The target is a peptidase C39-like domain-containing protein from Ktedonobacterales.

Target sequence: MHNKQGELVNFGWIYQPLVDVGQSYGIKGHVYKTLSIEDICSLLLTGALVIASVSDEIGERNGTPITHKGGHVVLVHGFEWSHQECQTLLIHNSSGRFPELQENAVIPYDRFAAAFAGRGFAFWSVGKNDRSG

Starting minibinder sequence: MDLDALEDELVERVLESAAAQGADVSDDPEYTRLVDFAYAVVHANEFGADEFASEETGEIQVELLRRIMRRLAN

A model of the two together, with the target as the first chain:
């Protein structure tokens, strides 16, 4: 599925023009048409923040079924790693149904995986500091 | 929908979200700018509409992002 710019999009997706705005503020961005949860964790370790396409159902209480992937975006800003595997993702979801599902929501790996469309984009602050990394 | 009123509301929400991530107490301005921008993208996208497939919807979200970032950069 493509928009007028020929980019692959989901009906809820922000694409390259939003990335382009960031350049004026020293923000590098990249759109990922294929993205795993492991990729998200690796990107976070590089200092990125990641915006991921997930079902808006992720904003409901745990136990509410996830019935589809994608259609909504959330900010992934952290994760908890244990036993060499990602256990939870820390997200901000502006449409979370309860405060604990909004800022710093802690989402179990399996629930995030059920909701995650496998695409998103990442942002870094890259001004003059990018030359050192 | 009034873009000026949306801008005011979204700037407030971005600042609240960034503060929850520690941006208001960070001594690293590049981290603060990154956090501000990432939250601005999420809030502009969320508030614009459910249907982001149209070019018109995308243009509104981009304009909101520009407005938010101009406010935060001042």
């Amino acid at each position: 599925m493509h928009n007028k710019q020929g980019e692959l999009v989901n009906f809820g997706w922000i694409y390259q023009p939003l990335v382009d705005v960031g350049q004026s503020y020293g923000i590098k961005g990249h759109v990922y048409k294929t993205l795993s949860i492991e990729d998200i964790c690796s990107l976070l370790l590089t200092g990125a923040l990641v915006i991921a396409s997930v079902s808006d159902e992720i904003g409901e209480r745990n136990g509410t079924p996830i019935t589809h992937k994608g259609g909504h975006v959330v900010l992934v800003h952290g994760f908890e790693w244990s036993h060499q595997e990602c256990q939870t993702l820390l997200i901000h979801n502006s449409s979370g149904r309860f405060p604990e599902l909004q800022e710093n929501a802690v989402i179990p790996y399996d629930r995030f995986a059920a909701a995650f469309a496998g695409r998103g984009f990442a942002f870094w602050s890259v001004g003059k500091n990018d030359r050192s990394g | 929908m009034d873009l000026d009123a949306l801008e005011d509301e979204l700037v407030e929400r971005v600042l609240e979200s960034a503060a929850a991530q520690g941006a208001d107490v960070s001594d690293d301005p590049e981290y603060t700018r990154l956090v501000d921008f990432a939250y601005a993208v999420v809030h502009a996208n969320e508030f614009g509409a459910d249907e982001f497939a149209s070019e018109e919807t995308g243009e509104i979200q981009v304009e909101l992002l520009r407005r938010i970032m101009r406010r935060l950069a001042n």

All structures and binding effects described here are predicted by computation rather than measured in a laboratory.

Q: Does mutating the binder's Gln21 to Phe, Ala38 to Met and Asp50 to Gly weaken or strengthen binding?

A: Neither; predicted binding is steady, so the starting design remains the current lead. Met38, in helix 2, reaches beyond the target's Leu49 and Leu75 to Val50, Ile51 and Phe123. However, Phe21 cannot keep glutamine's hydrogen bond to target His77, and binder Ser17 loses its bond to target Glu103. Gains and losses may cancel.

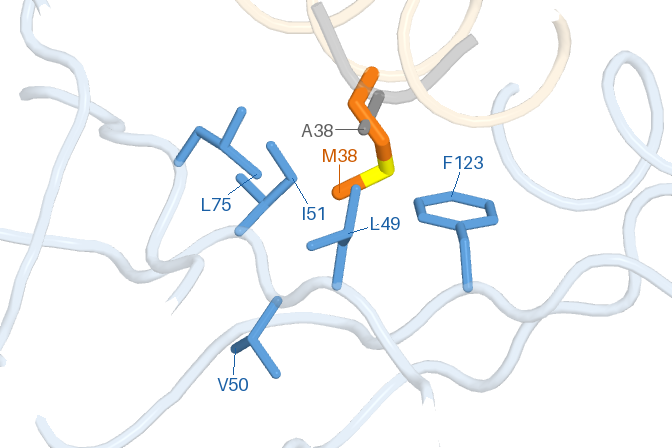
Ala38 to Met beside target Leu49, Val50, Ile51, Leu75 and Phe123, with the old side chain gray, the new one orange and target residues blue. Dashes in these pictures mark polar contacts in a single prediction; the text follows the consensus of the predictions, so the two can differ.

Q: Do the binder mutations Glu30 to Gln, Asp50 to Tyr and Phe52 to Leu do anything to binding?

A: Not really; the prediction is neutral and the current lead stays. Gln30 loses a backbone hydrogen bond to target Ser125. In the binder's loop, Tyr50 only grazes target Gly71 and His72, while position 52 has no lasting contact before or after.

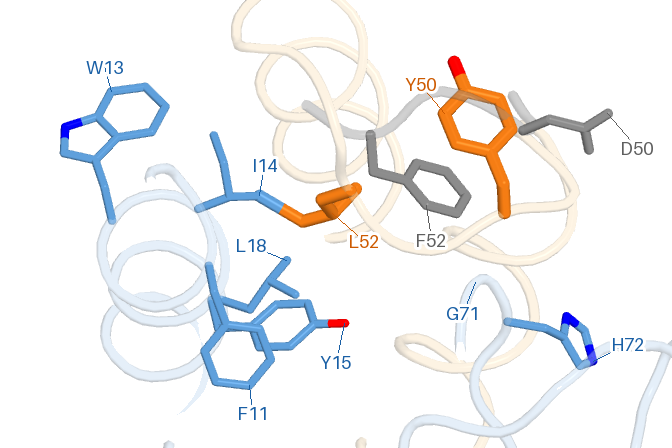
Phe52 to Leu and Asp50 to Tyr, with target Tyr15, Gly71 and His72 among the residues shown.

Q: Is a candidate with Gln21 to Phe, Tyr39 to Phe and Val42 to Ile likely to gain or lose affinity?

A: It is predicted to gain affinity, and becomes the current lead. The binder shifts, and Phe21 in helix 1 now lies against target Leu75 and His92 as well as His77. Phe39 keeps tyrosine's contacts with Leu75 and His92, while the larger Ile42 adds target Val73 to Ile51 and Leu75. Better nonpolar coverage of these strands plausibly outweighs the lost hydrogen bonds to target His77, Glu103 and Ser125.

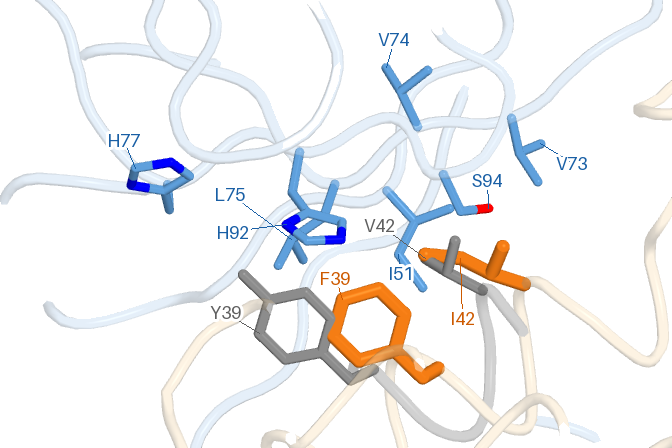
Val42 to Ile and Tyr39 to Phe near target Ile51, Val73, Leu75 and His92.

Q: Do the binder mutations Ala38 to Met, His43 to Tyr and Asn45 to Leu improve binding, or are they a liability?

A: They improve predicted binding, and all three enter the current lead. Met38 fills space that alanine hardly reached, against target Leu49, Val50, Ile51, Leu75 and Phe123. Tyr43 settles against target Ser94. Where polar Asn45 met only target Val73, leucine also meets Tyr15, Leu18 and Phe121. Helix 2 probably buries more hydrophobic surface, though no single mutation can take the credit.

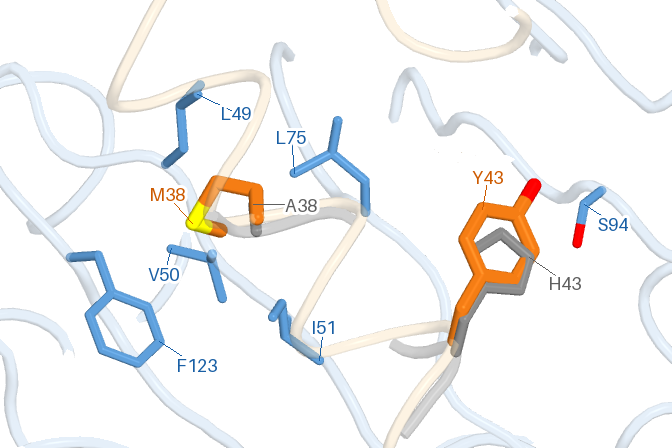
Ala38 to Met and His43 to Tyr near target Leu49, Ile51, Leu75, Ser94 and Phe123.

Q: Does changing the binder's Ser17 to Asn, Arg33 to Tyr and Glu46 to Gln weaken or strengthen binding?

A: It weakens predicted binding, so the current lead is kept. Tyr33 adds a hydrogen bond to the backbone of target Tyr25 and a contact with Ile27, and Gln46 bonds to target Ser94. Asn17 finds no partner. Binder Ala20 and Phe37 lose target Glu103 and Val21 respectively, which may offset those gains.

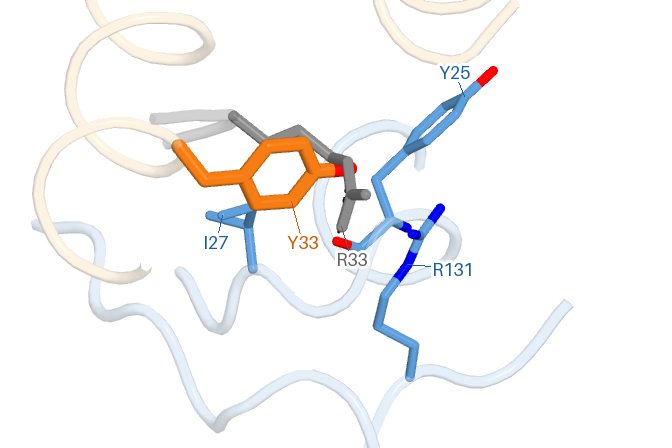
Arg33 to Tyr with target Tyr25, Ile27 and Arg131.

Q: Does mutating the binder's Ser17 to Asp, Glu30 to Arg and Met38 to Lys affect binding at all?

A: Yes, predicted binding falls sharply, and the candidate is dropped. Lys38 retains only Leu49 and Leu75 of methionine's target partners, and burying its charge there is probably costly. Binder Phe21 also slips off target Leu75 and His77. Asp17 has no steady partner, and Arg30's backbone hydrogen bond to target Ser125 does not rescue the candidate.

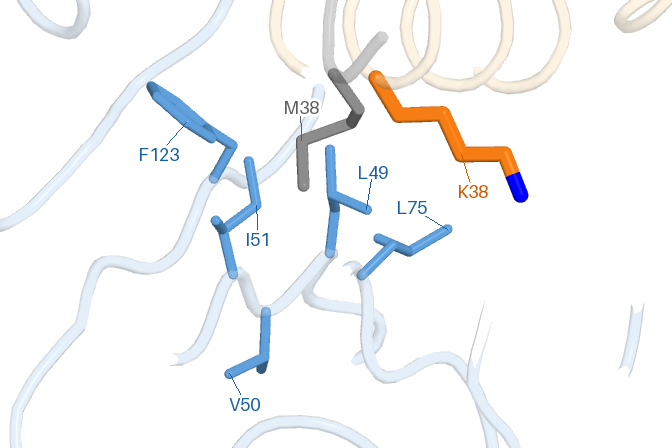
Met38 to Lys beside target Leu49, Val50, Ile51, Leu75 and Phe123.

Q: Is a binder with Phe37 to Ile, Met38 to His and Tyr43 to Val likely to gain or lose affinity?

A: A large loss is predicted, and the current lead stands. Ile37 keeps target Ile27 and Phe123 but misses Val21 and Gly22, and Val43 no longer reaches target Ser94. His38 hydrogen-bonds to the backbone of target Leu49, yet its polar ring may suit this greasy patch poorly.

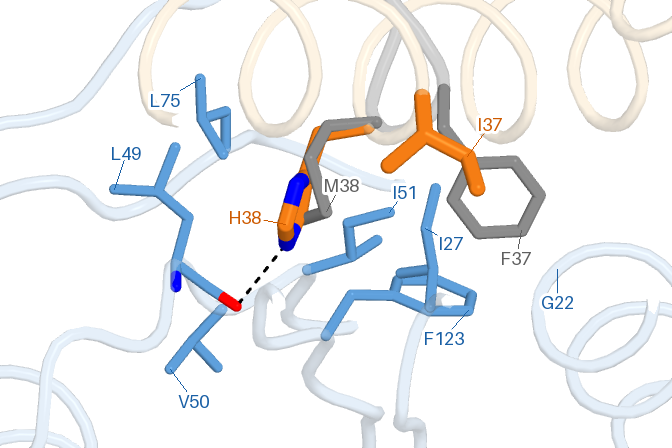
Met38 to His and Phe37 to Ile near target Gly22, Ile27, Leu49, Ile51 and Phe123.

Q: Do the binder mutations Leu45 to Glu, Leu65 to Phe and Arg66 to Lys help binding, or are they a liability?

A: They are a severe liability in the prediction, and none is kept. Glu45 holds target Val73 but gives up Tyr15, Leu18 and Phe121. In helix 3, Phe65 still meets target Leu18 and Val21, and Lys66 still meets Val21. The charge at a hydrophobic site is therefore the likeliest cause.

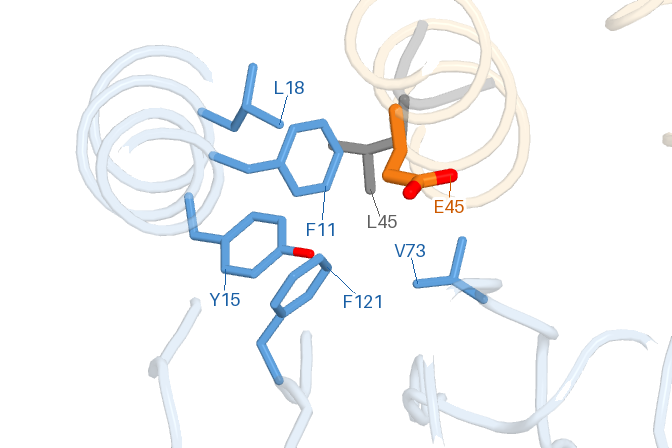
Leu45 to Glu with target Phe11, Tyr15, Leu18, Val73 and Phe121.

Q: Does a candidate with Glu46 to Gln, Ala53 to Glu and Arg66 to Met bind more weakly or more strongly?

A: Neither; modelled binding holds, and the current lead is unchanged. Gln46 again bonds to target Ser94, loop residue Glu53 makes no stable contact, and Met66 takes over arginine's contact with target Val21. This suggests that Gln46 alone did not cause the earlier loss alongside Asn17 and Tyr33.

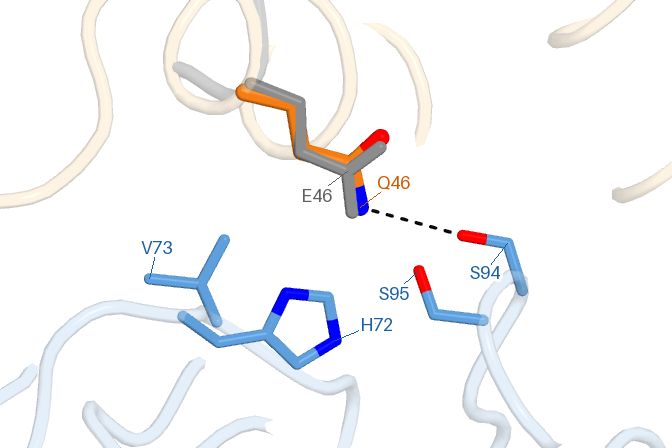
Glu46 to Gln near target His72, Val73, Ser94 and Ser95.

Q: Do the binder mutations Asp36 to His, Phe39 to Ala and Gln61 to Met do anything to binding?

A: Yes, they are predicted to weaken it and are discarded. Alanine is too short to replace Phe39 against target Leu75 and His92, a plausible reason for the loss. Position 36 stays clear of the target, and Met61 in helix 3 picks up target Ile14.

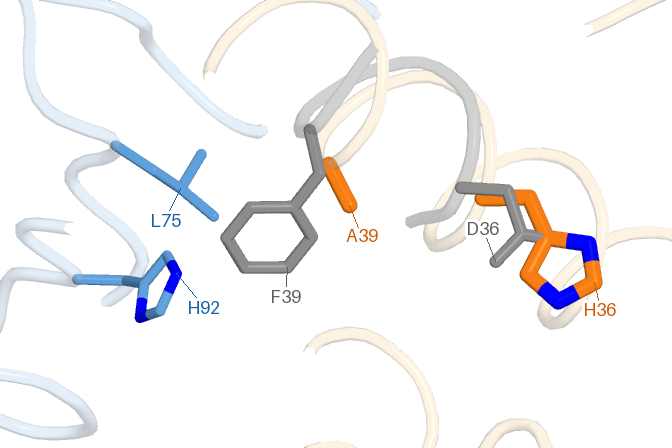
Phe39 to Ala and Asp36 to His, shown with target Leu75 and His92.

Q: Is a candidate with Ala20 to Arg, Leu34 to Ile and Met38 to Ala likely to gain or lose affinity?

A: It is expected to lose affinity, so the current lead stays. Arg20 forms a salt bridge with target Glu103, but Ile34 loses target Ile27, Leu49 and Ser125, and Ala38 only brushes target Ile51 and Leu75. The charge pair apparently cannot repay the thinner packing along helix 2.

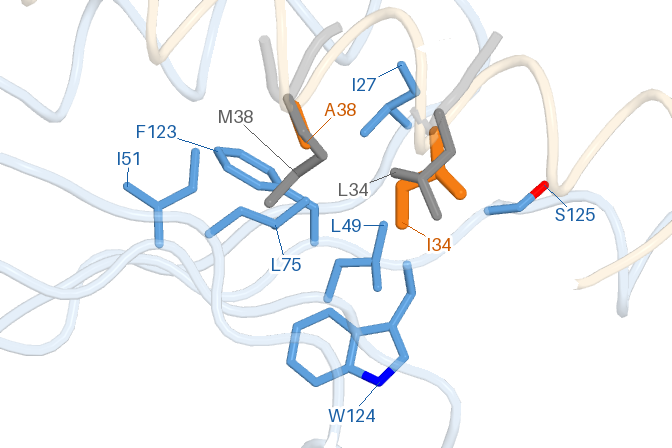
Leu34 to Ile and Met38 to Ala near target Ile27, Leu49, Ile51, Leu75 and Phe123.

Q: Do the binder mutations Ala20 to Lys, Asp28 to Pro and Ala53 to His improve binding, or are they a liability?

A: Neither; they are computed to be neutral and are not carried forward. Lys20 rests against target Glu103 as alanine does, without a salt bridge. Pro28 and His53 sit in loops with no persistent target contact, leaving the interface much the same.

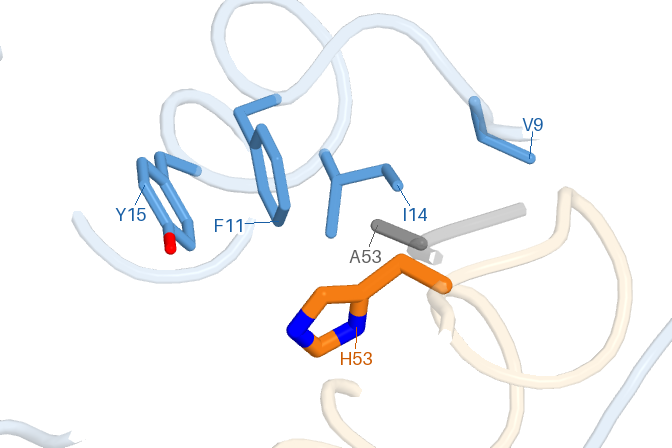
Ala53 to His with target Val9, Phe11, Ile14 and Tyr15.

Q: Does mutating the binder's Ala20 to Trp, Arg33 to Phe and Phe39 to Ala weaken or strengthen binding?

A: It weakens predicted binding, and the current lead is retained. Trp20 trades target Glu103 for Gln102. Phe33 adds target Ile27 to Tyr25 but, as with Tyr33, binder Phe37 loses target Val21. Ala39 again abandons target Leu75 and His92, and a second setback with this mutation suggests that the ring matters.

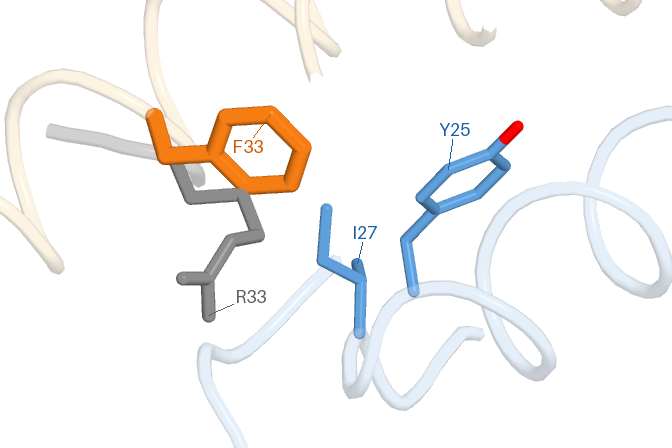
Arg33 to Phe beside target Tyr25 and Ile27.

Q: Does changing the binder's Glu30 to Val, Leu34 to Phe and Glu46 to Asn affect binding at all?

A: Yes, it strengthens predicted binding, and this candidate becomes the current lead. Phe34 keeps leucine's target partners, Ile27, Leu49, Phe123, Trp124 and Ser125, perhaps filling the space better. Asn46 turns glancing contacts into hydrogen bonds with target His72 and the backbone of Val73, and binder Gln61 gains one with target Tyr15. Val30 hardly touches the target, so the other mutations seem likelier contributors.

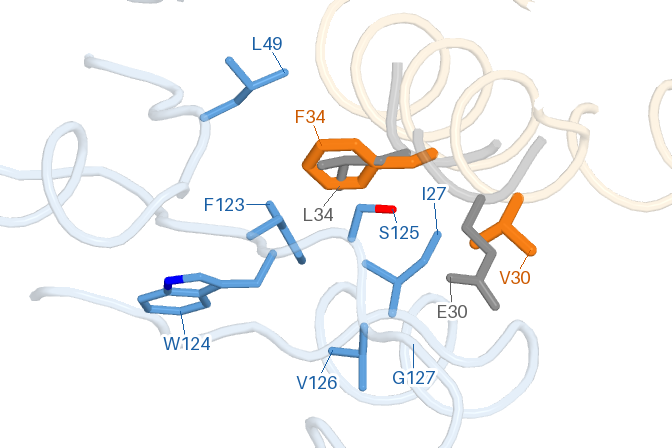
Leu34 to Phe and Glu30 to Val near target Ile27, Leu49, Phe123, Trp124 and Ser125.

Q: Is a binder with Phe37 to Met, Asp50 to Asn and Met69 to Tyr likely to gain or lose affinity?

A: It is predicted to lose a great deal, and is set aside. Met37 keeps target Ile27 and gains Tyr25 but leaves Val21, Gly22 and Phe123. Tyr69 reaches Val21 and Gly22 from helix 3, and Asn50 bonds to the backbone of target Gly71. Neither appears to make up for the missing Phe37 ring.

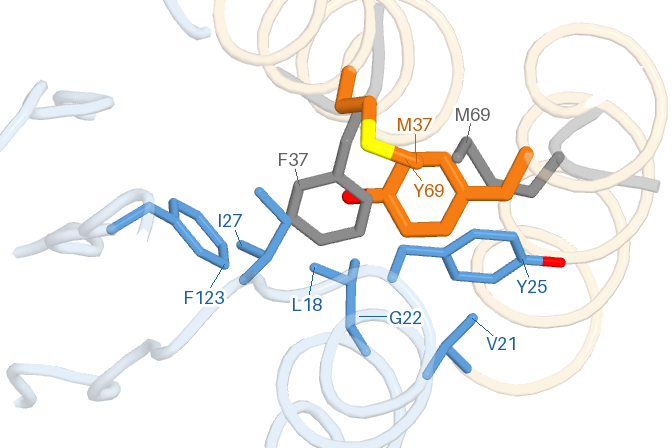
Phe37 to Met and Met69 to Tyr near target Val21, Gly22, Tyr25, Ile27 and Phe123.

Q: Do the binder mutations Ser17 to Leu, Phe21 to Tyr and Phe37 to Trp help binding, or are they a liability?

A: They are a predicted liability, and the current lead holds. Leu17 only skims target His92. Tyr21 hydrogen-bonds to His92 but leaves target Leu49, Leu75 and His77. Trp37 keeps phenylalanine's partners and adds target Leu18, while binder Tyr43 loses target Ser94. The lost packing at position 21, or crowding by tryptophan, could be responsible.

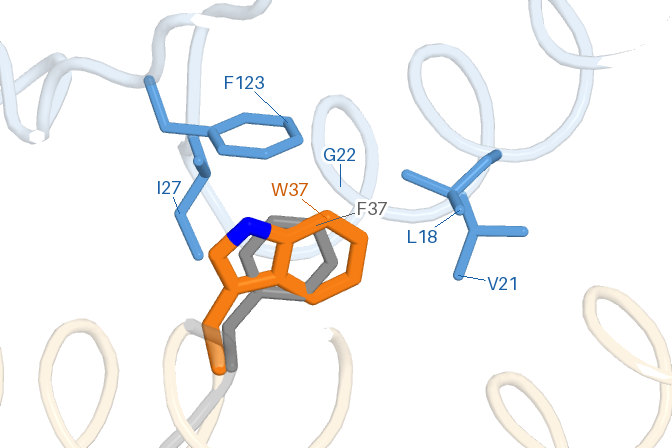
Phe37 to Trp with target Leu18, Val21, Gly22, Ile27 and Phe123.

Q: Does mutating the binder's Leu45 to Ala, Glu51 to Leu and Gln61 to Arg weaken or strengthen binding?

A: It weakens modelled binding, so nothing is kept. Ala45 loses target Leu18 and Phe121 and scarcely reaches Tyr15 and Val73. Leu51 gives up the loop's hydrogen bonds to target Tyr15 and Ser53, and Arg61 loses glutamine's bond to Tyr15. All three loosen contact around that tyrosine, so the cost may be shared.

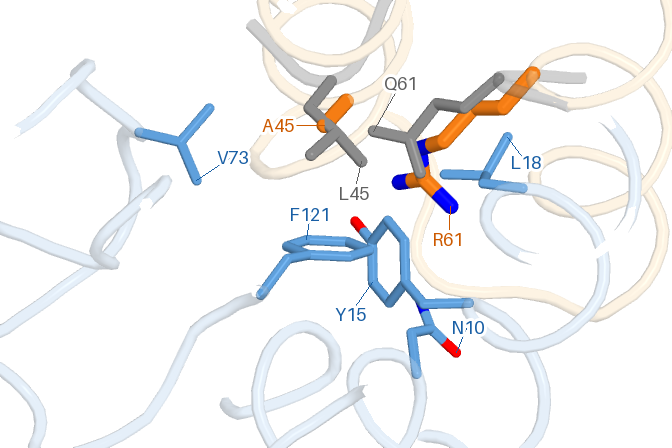
Leu45 to Ala and Gln61 to Arg near target Tyr15, Leu18, Val73 and Phe121.

Q: Do the binder mutations Leu45 to Tyr, Asp50 to Asn and Glu51 to Asp do anything to binding?

A: Yes, predicted binding weakens, and the current lead stays. Tyr45 hydrogen-bonds to target Tyr15 but loses Leu18 and Phe121, suggesting that its flat ring fits less well than leucine. Asn50 makes no lasting contact, and the shorter Asp51 loses the bonds to target Tyr15 and Ser53.

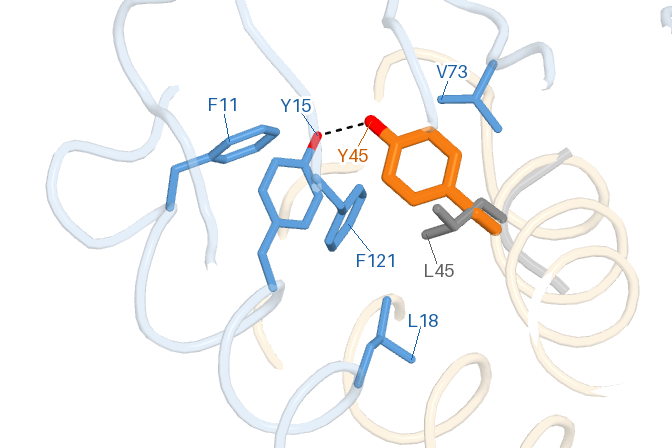
Leu45 to Tyr with target Phe11, Tyr15, Leu18, Val73 and Phe121.

The best design overall is the candidate that introduced Val30, Phe34 and Asn46, and it inherits Phe21, Met38, Phe39, Ile42, Tyr43 and Leu45. Its interface is confidently modelled, and it is predicted to bind far better than the starting design.

Its sequence: MDLDALEDELVERVLESAAAFGADVSDDPVYTRFVDFMFAVIYALNFGADEFASEETGEIQVELLRRIMRRLAN

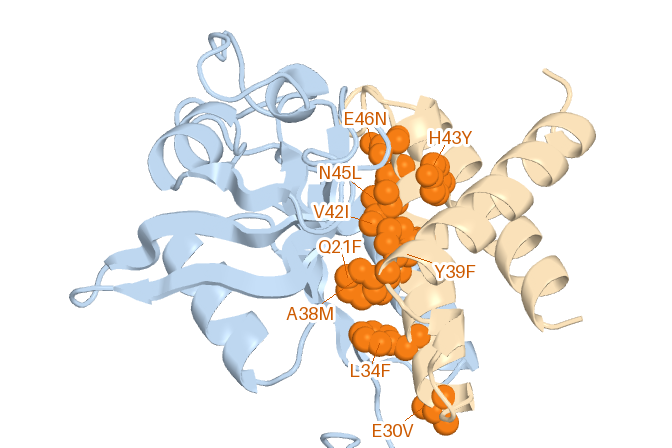
The whole final complex, with the target pale blue, the binder pale orange and side chains that differ from the start as orange spheres.

Because mutations came in groups, the preferences at single positions are inferences. The predictions favor a hydrophobic face on binder helix 2: Phe34 against target Leu49, Phe123 and Trp124; Phe37 against Val21, Gly22 and Ile27; Met38 and Ile42 over the strands around Ile51; and Leu45 among Tyr15, Leu18, Val73 and Phe121. Binder Phe21 and Phe39 cover target Leu75, while helix 3 lays nonpolar side chains along the target helix from Pro17 to Tyr25.

Around this core, the predictions favor hydrogen bonds from binder Tyr43 to target Ser94, Asn46 to His72 and Val73, Glu51 to Tyr15 and Ser53, and Gln61 to Tyr15. Binder loop positions 28 and 53 appear tolerant. The changes to avoid are charges at binder positions 38 or 45, alanine at 38, 39 or 45, replacement of Phe37, and new polar contacts that come at the expense of hydrophobic packing.